# Side-chain swaps in a nanobody against a DUF433 protein

The target is an archaeal DUF433 domain-containing protein, possibly represented here by a single domain. Its site lies mostly in loops, with some helical residues, and mixes aromatic and charged side chains.

Target sequence: MNVKELITIDPDVCFGKPHIKGTRIKVSFILELVSSGWTIKQILQEYNHLYREQVIACLIYAGHVVDIYEGKVEISNEI

Starting nanobody: QLQLVESGGGLVQAGGSMRLSCAASGSLRGYYVGWHRQAPGKQRELVAAIFGRSPDYDDSVKGRFTISRDNTKNTVYLQMNSLKVEDTAVYYCARMGLRLDPGSDYWGQGTQVTVSS

Predicted complex (target, then binder):
């Protein structure tokens, strides 16, 4: 699946954050769900207008960002 | 149908603070909820939104405005600090659909915020 067709950046949507095309669902929100223990099946059951490739595209997109990022990230150990 | 009622607007001096409230007639949980504003002669703009644990802000209000919510009261708040004359606008609360479909959004009637110099 072509990630460029599923994930987009639009300054008028989600304050210009990467999101699933045609929705207000940020890539970072999908990552938040996964990090909280959600499976892809649970995500698709709760957000039933999504399909599997859109959720996977969020993970792939995040992986690409991590591969090219060379700075420091502060990560909270709380919650 | 879901109803949204904004309150807390009014007149305030530049540098001052104001808190807006948006009371919903039903649950806001699991929805994208935002504050928009429209100044005279300008297009309506999204200034703050919250979905899940993640608030987001327009750059023009970052550090000055804070969006929060109380799910037990079905209420969303916008705390506005260090107000500027350019913050003068009608502020609208909206529960926005997760699809980009304008027909699925619920809007309040708006509350006027006027910042005087």
């Amino acid at each position: 699946m072509n990630v460029k067709e599923l994930i987009t950046i639009d300054p008028d949507v989600c304050f210009g954050k990467p999101h699933i095309k045609g929705t207000r669902i940020k890539v970072s929100f999908i990552l938040e769900l996964v990090s909280s223990g959600w499976t892809i099946k649970q995500i698709l059951q709760e957000y039933n207008h999504l399909y599997r490739e859109q959720v996977i595209a969020c993970l792939i997109y995040a992986g690409h960002v991590v591969d090219i990022y060379e700075g420091k990230v502060e990560i909270s150990n709380e919650i | 149908q879901l109803q949204l009622v904004e309150s807390g607007g009014g007149l305030v001096q530049a540098g001052g603070s104001m808190r807006l409230s948006c009371a919903a007639s039903g649950s806001l949980r699991g929805y994208y909820v935002g504050w928009h504003r429209q100044a005279p002669g300008k297009q309506r703009e999204l200034v703050a939104a919250i979905f899940g644990r993640s608030p987001d802000y327009d750059d023009s209000v970052k550090g000055r405005f804070t969006i929060s919510r109380d799910n037990t009261k079905n209420t969303v708040y916008l705390q506005m600090n260090s107000l500027k004359v350019e913050d003068t606008a009608v502020y609208y609360c909206a529960r926005m659909g997760l699809r980009l479909d304008p027909g699925s959004d619920y809007w309040g009637q708006g509350t006027q915020v006027t910042v005087s110099s």

All structures and binding outcomes below come from computation, and none has been measured. Numbering runs sequentially along each chain, without an antibody scheme. Each variant is compared with the parent sequence, the best design up to that point. The starting nanobody cannot be placed on the target with confidence.

## S54G

What follows from removing the serine side chain at position 54, in the binder's CDR2 loop? Predicted affinity is about the same. Glycine allows more backbone freedom, but neither version has a reliable placement, so there are no contacts to compare. The swap is not kept.

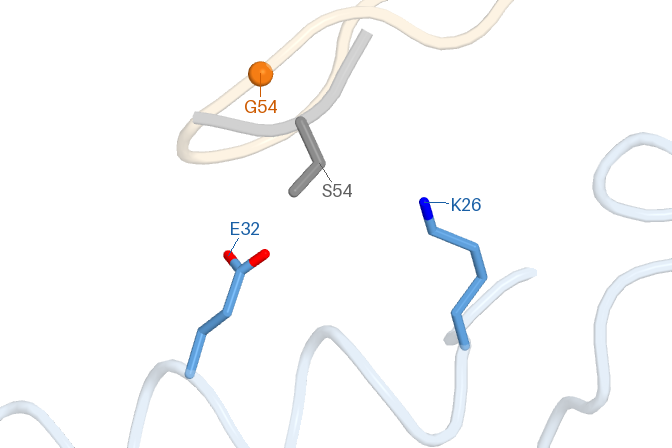
S54G is shown with the old side chain in gray, the new residue in orange, and target K26 and E32 in blue. Each close-up shows one of several predicted models, with close polar atoms joined by dashes; a bond that most other predictions lack is treated as absent in the text.

## G52E/D56L

How does CDR2 respond to gaining an acid at 52 and trading one for leucine at 56? The pair is expected to hurt binding. With both complexes uncertain, contacts offer no explanation, and neither swap can be singled out. Both are dropped.

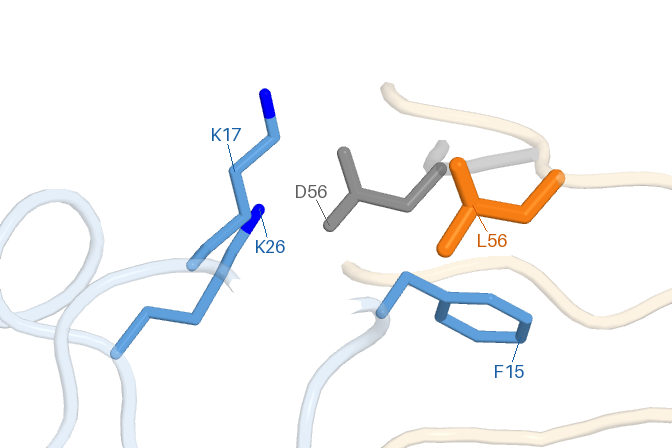
D56L is shown with target F15, K17 and K26.

## Y32F

Does it matter if the binder's CDR1 tyrosine loses its hydroxyl? Predicted binding is essentially unchanged. The ring remains, and the nanobody still has no well-defined position on the target. The parent sequence keeps Y32.

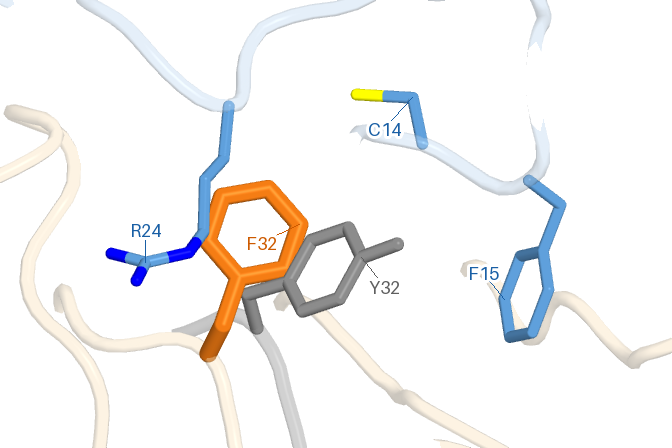
Y32F appears with target C14, F15 and R24.

## R99I

What if a branched hydrocarbon replaces this CDR3 arginine? The swap is predicted to weaken binding. It removes a positive charge, but neither complex is certain enough to tie the loss to a contact. R99 stays.

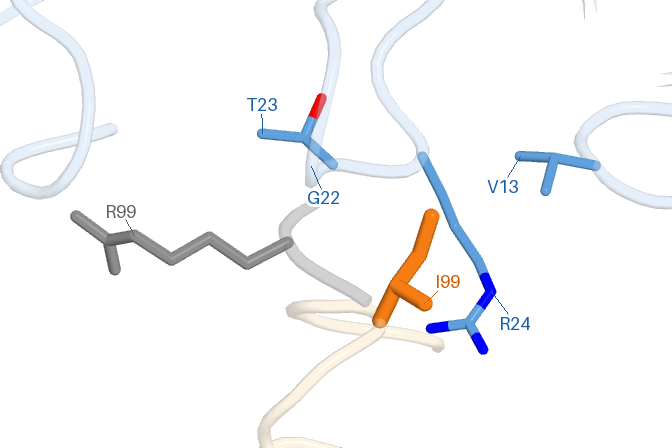
R99I is shown with target V13, G22, T23 and R24, with the old binder laid onto the new pose.

## F51L

How does leucine compare with phenylalanine at CDR2 position 51? Predicted affinity is far higher. The nanobody now takes a definite position, with its L51 resting against target F29 and Y47. Leucine is still hydrophobic but smaller, and it may fit beside these rings where another rigid ring cannot. F51L enters the parent sequence.

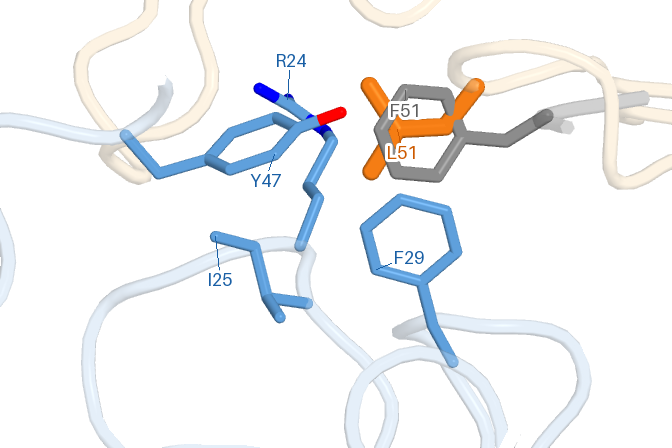
F51L is shown with target R24, I25, F29 and Y47.

## D56Y

What does tyrosine do in place of the aspartate at CDR2 position 56? It is predicted to impair binding severely. In the parent sequence, D56 lies against target F15 and forms a salt bridge with target K26, whereas the variant has no dependable placement. Tyrosine might seem a natural partner for F15, but lost charge, added bulk or both probably outweigh that. D56 is retained.

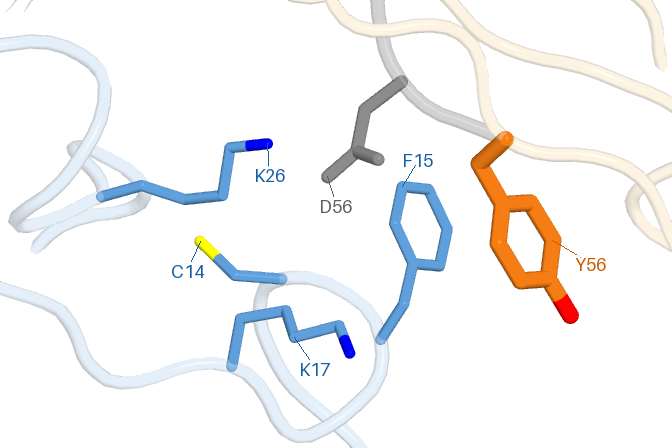
D56Y is drawn with target C14, F15, K17 and K26.

## R53T

What is the effect of exchanging the long, charged R53 of CDR2 for threonine? The swap is expected to make little difference to binding. Neither residue makes a lasting contact with the target, which plausibly explains the tolerance. The parent sequence is unchanged.

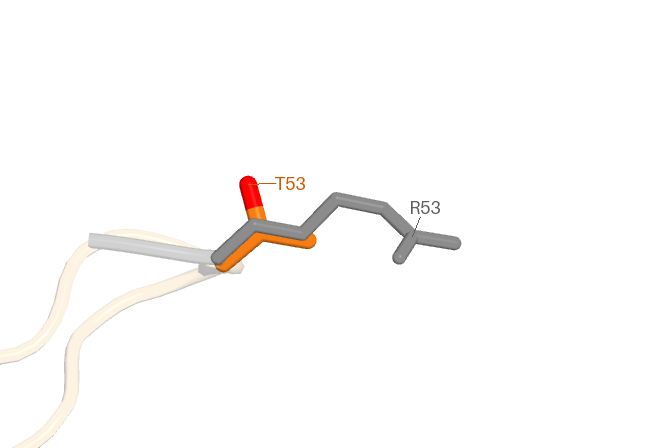
R53T is shown with no target residue near enough to draw.

## D56W

How does tryptophan fare at binder position 56? Predicted affinity is far lower. Aspartate's contact with target F15 and its salt bridge to target K26 give way to an uncertain complex. Like tyrosine, tryptophan is large and neutral, so the two results suggest a need for a small acid without separating size from charge. The swap is discarded.

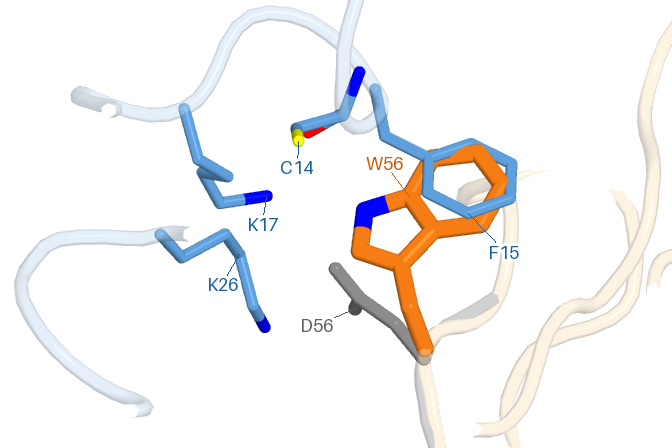
D56W is shown with target C14, F15, K17 and K26, with the variant laid onto the earlier design's pose.

## L98F

What happens when the CDR3 leucine at 98 becomes phenylalanine? The swap is predicted to weaken binding. Both residues make a backbone-to-backbone hydrogen bond with target R24 and lean on target Y47 and H49, and the ring also reaches target I25.

Meanwhile, contacts shift in CDR2. Binder S54 gives up target F29 and its hydrogen bond to target E32, bonding to target K26 instead. Binder R53 now touches E32 and bonds to it through the backbone, while binder D58 leaves target F15. The larger ring may nudge the whole nanobody, costing more than the local contact gains. L98 stays.

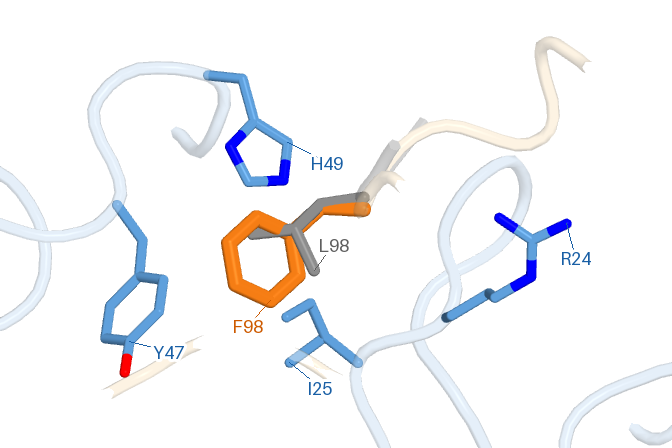
L98F appears with target R24, I25, Y47 and H49.

## L51Y

What comes of placing tyrosine at CDR2 position 51? This is expected to hurt binding greatly. Leucine sits against target F29 and Y47, but with tyrosine the nanobody can no longer be placed reliably. The same is true of the original phenylalanine, which suggests that an aromatic ring fits poorly here. The parent sequence keeps L51.

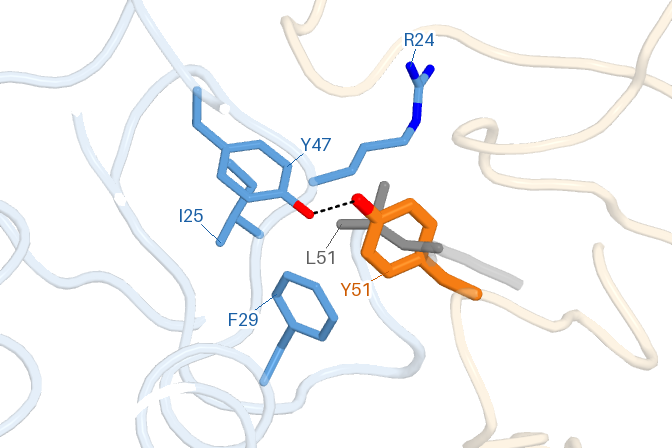
L51Y is shown with target R24, I25, F29 and Y47.

## G52A

What does adding a methyl group at CDR2 position 52 do? It is predicted to improve binding. Glycine has no consistent target contact, whereas alanine meets target F29. The methyl probably extends the hydrophobic contact beside binder L51, and it may also steady the loop. G52A is carried forward with F51L.

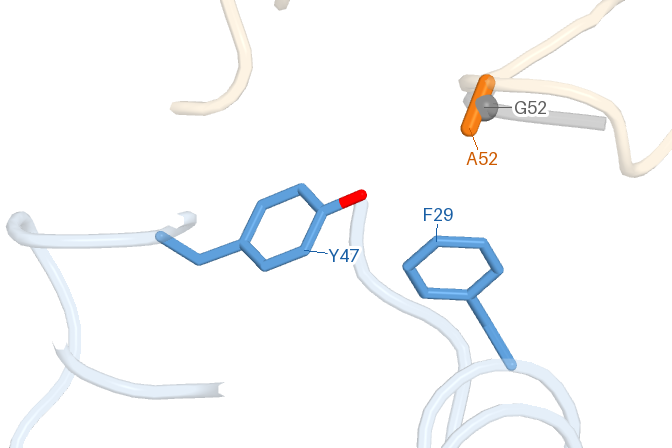
G52A is drawn with target F29 and Y47.

## Y32E/R99L

How does a glutamate in CDR1 combine with a leucine in CDR3? Predicted affinity is much lower. Binder Y32 lies along target R24, while E32 only grazes it despite the opposite charge. Binder R99 has a backbone hydrogen bond to R24 and touches target H49, whereas L99 rests against target V13, G22, T23 and R24.

Elsewhere, binder L98 loses its backbone bond to R24 and its contact with target Y47, and binder A49 leaves target F15, although binder L51 picks up Y47. A disturbed hold around R24 is a plausible cause, but the variant does not separate the swaps. Neither is kept.

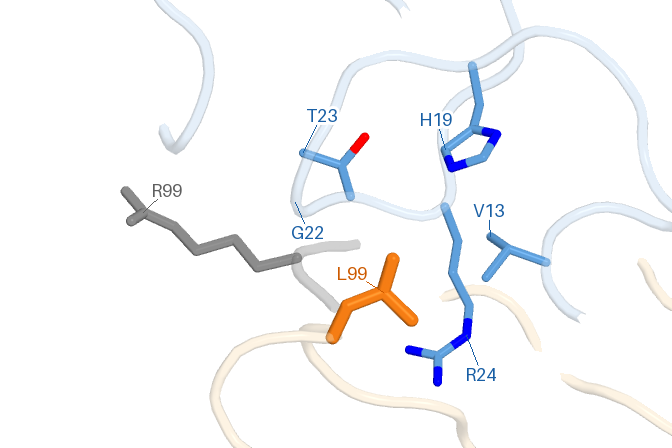
R99L is shown with target V13, H19, G22, T23 and R24, with the old binder laid onto the new pose.

## V33P

What if proline replaces the valine at CDR1 position 33? The swap is predicted to impair binding. Neither residue engages the target steadily, yet binder A49 loses its contact with target F15. Proline restricts the backbone and lacks an amide hydrogen, so it may distort the structure supporting the interface. V33 remains.

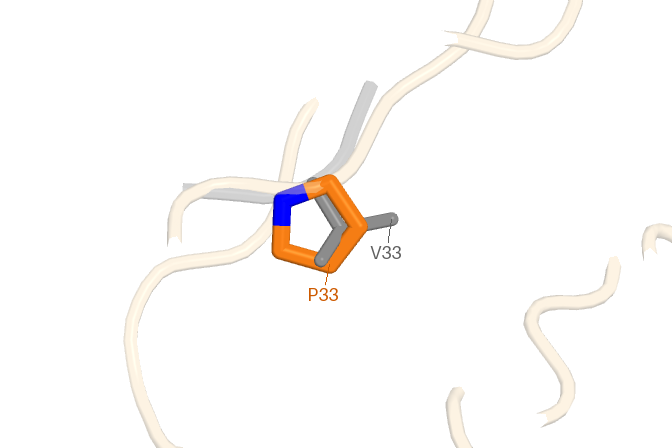
V33P is shown with no target residue close enough to include.

## M96L/G97S

What do leucine and serine bring to these adjacent CDR3 positions? Predicted affinity stays about level. Binder L96 lies against target R24 as methionine does, and binder S97 retains glycine's backbone hydrogen bond to that arginine. The preserved contacts fit the unchanged result, and the pair is not adopted.

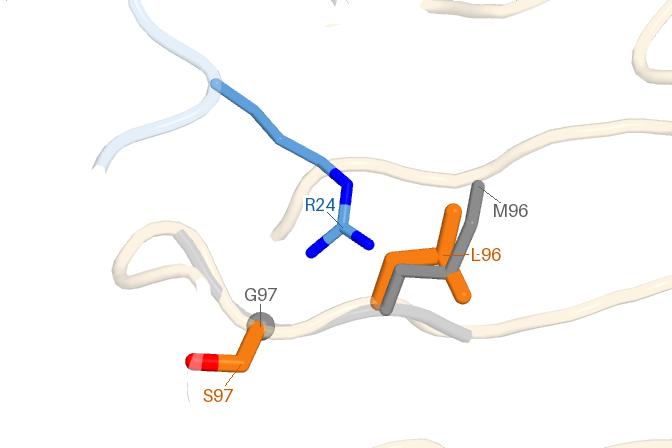
M96L/G97S is shown with target R24.

## G97S/P102S

How does the same serine at 97 fare when the CDR3 proline at 102 also becomes serine? Together they are predicted to strengthen binding. Binder position 97 keeps its backbone hydrogen bond to target R24, position 102 has no persistent target contact either way, and binder R99 loses its backbone bond to R24.

These contacts do not explain the gain. A change in loop shape or flexibility is possible, but neither swap is tested alone, so the credit belongs to the pair. Both join the parent sequence.

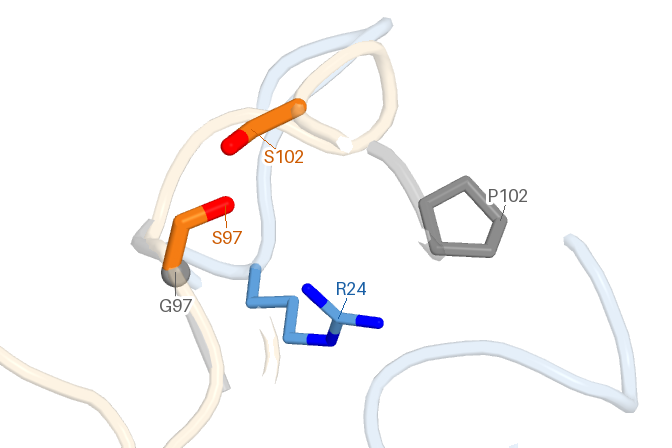
G97S/P102S is drawn with target R24.

## R29Y/D56Y

What results when tyrosines replace charged residues in both CDR1 and CDR2? The pair is expected to hurt binding badly. In the parent sequence, R29 forms a salt bridge with target E46, while D56 pairs with target K26 and touches target F15. Tyrosine can make neither bridge, and the variant's placement is uncertain. D56Y alone is already very damaging in an earlier parent sequence, so the effect of R29Y is unknown. Both are dropped.

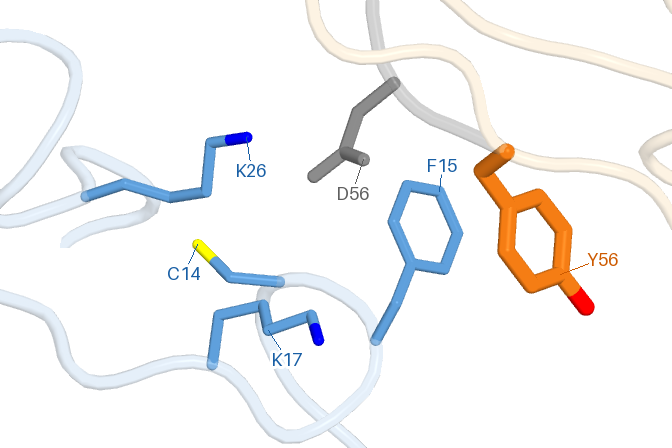
D56Y appears with target C14, F15, K17 and K26.

## F51L/G52A/G97S/P102S

The best design overall carries these four swaps. Its predicted affinity is far higher than that of the starting nanobody, and its interface is modelled with confidence.

Final sequence: QLQLVESGGGLVQAGGSMRLSCAASGSLRGYYVGWHRQAPGKQRELVAAILARSPDYDDSVKGRFTISRDNTKNTVYLQMNSLKVEDTAVYYCARMSLRLDSGSDYWGQGTQVTVSS

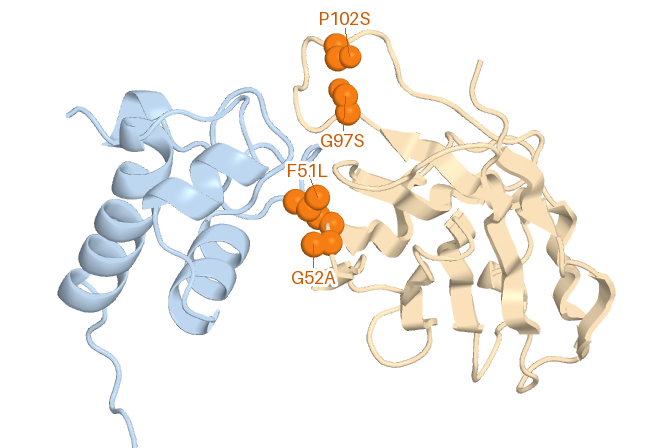
The whole final complex is shown with the target in pale blue, the binder in pale orange, and side chains that differ from the start as orange spheres.

## What this target wants from a binder

In CDR2, the predictions favor compact hydrophobic side chains against target F29: leucine at 51 and alanine at 52. They also favor aspartate at 56, which pairs with target K26 and joins binder L46, A49 and D58 around target F15.

Target R24 is the other center of the modelled interface. Binder Y32, M96 and L100 lie against it, D105 supplies an opposite charge, and S97 and L98 bond to it through their backbones. Leucine is favored over phenylalanine at binder position 98, beside target I25, Y47 and H49, and serines at 97 and 102 are favored as a pair. Binder R29 adds a salt bridge to target E46, though its separate worth is untested.

The predictions argue against aromatic rings at binder positions 51, 56 and 98, proline at 33, and the Y32E/R99L pair. R99I and G52E/D56L are also disfavored in the starting nanobody, without a structural explanation. Although the site is rich in aromatic residues, the predictions favor meeting them with modest aliphatic side chains while preserving nearby charge pairs.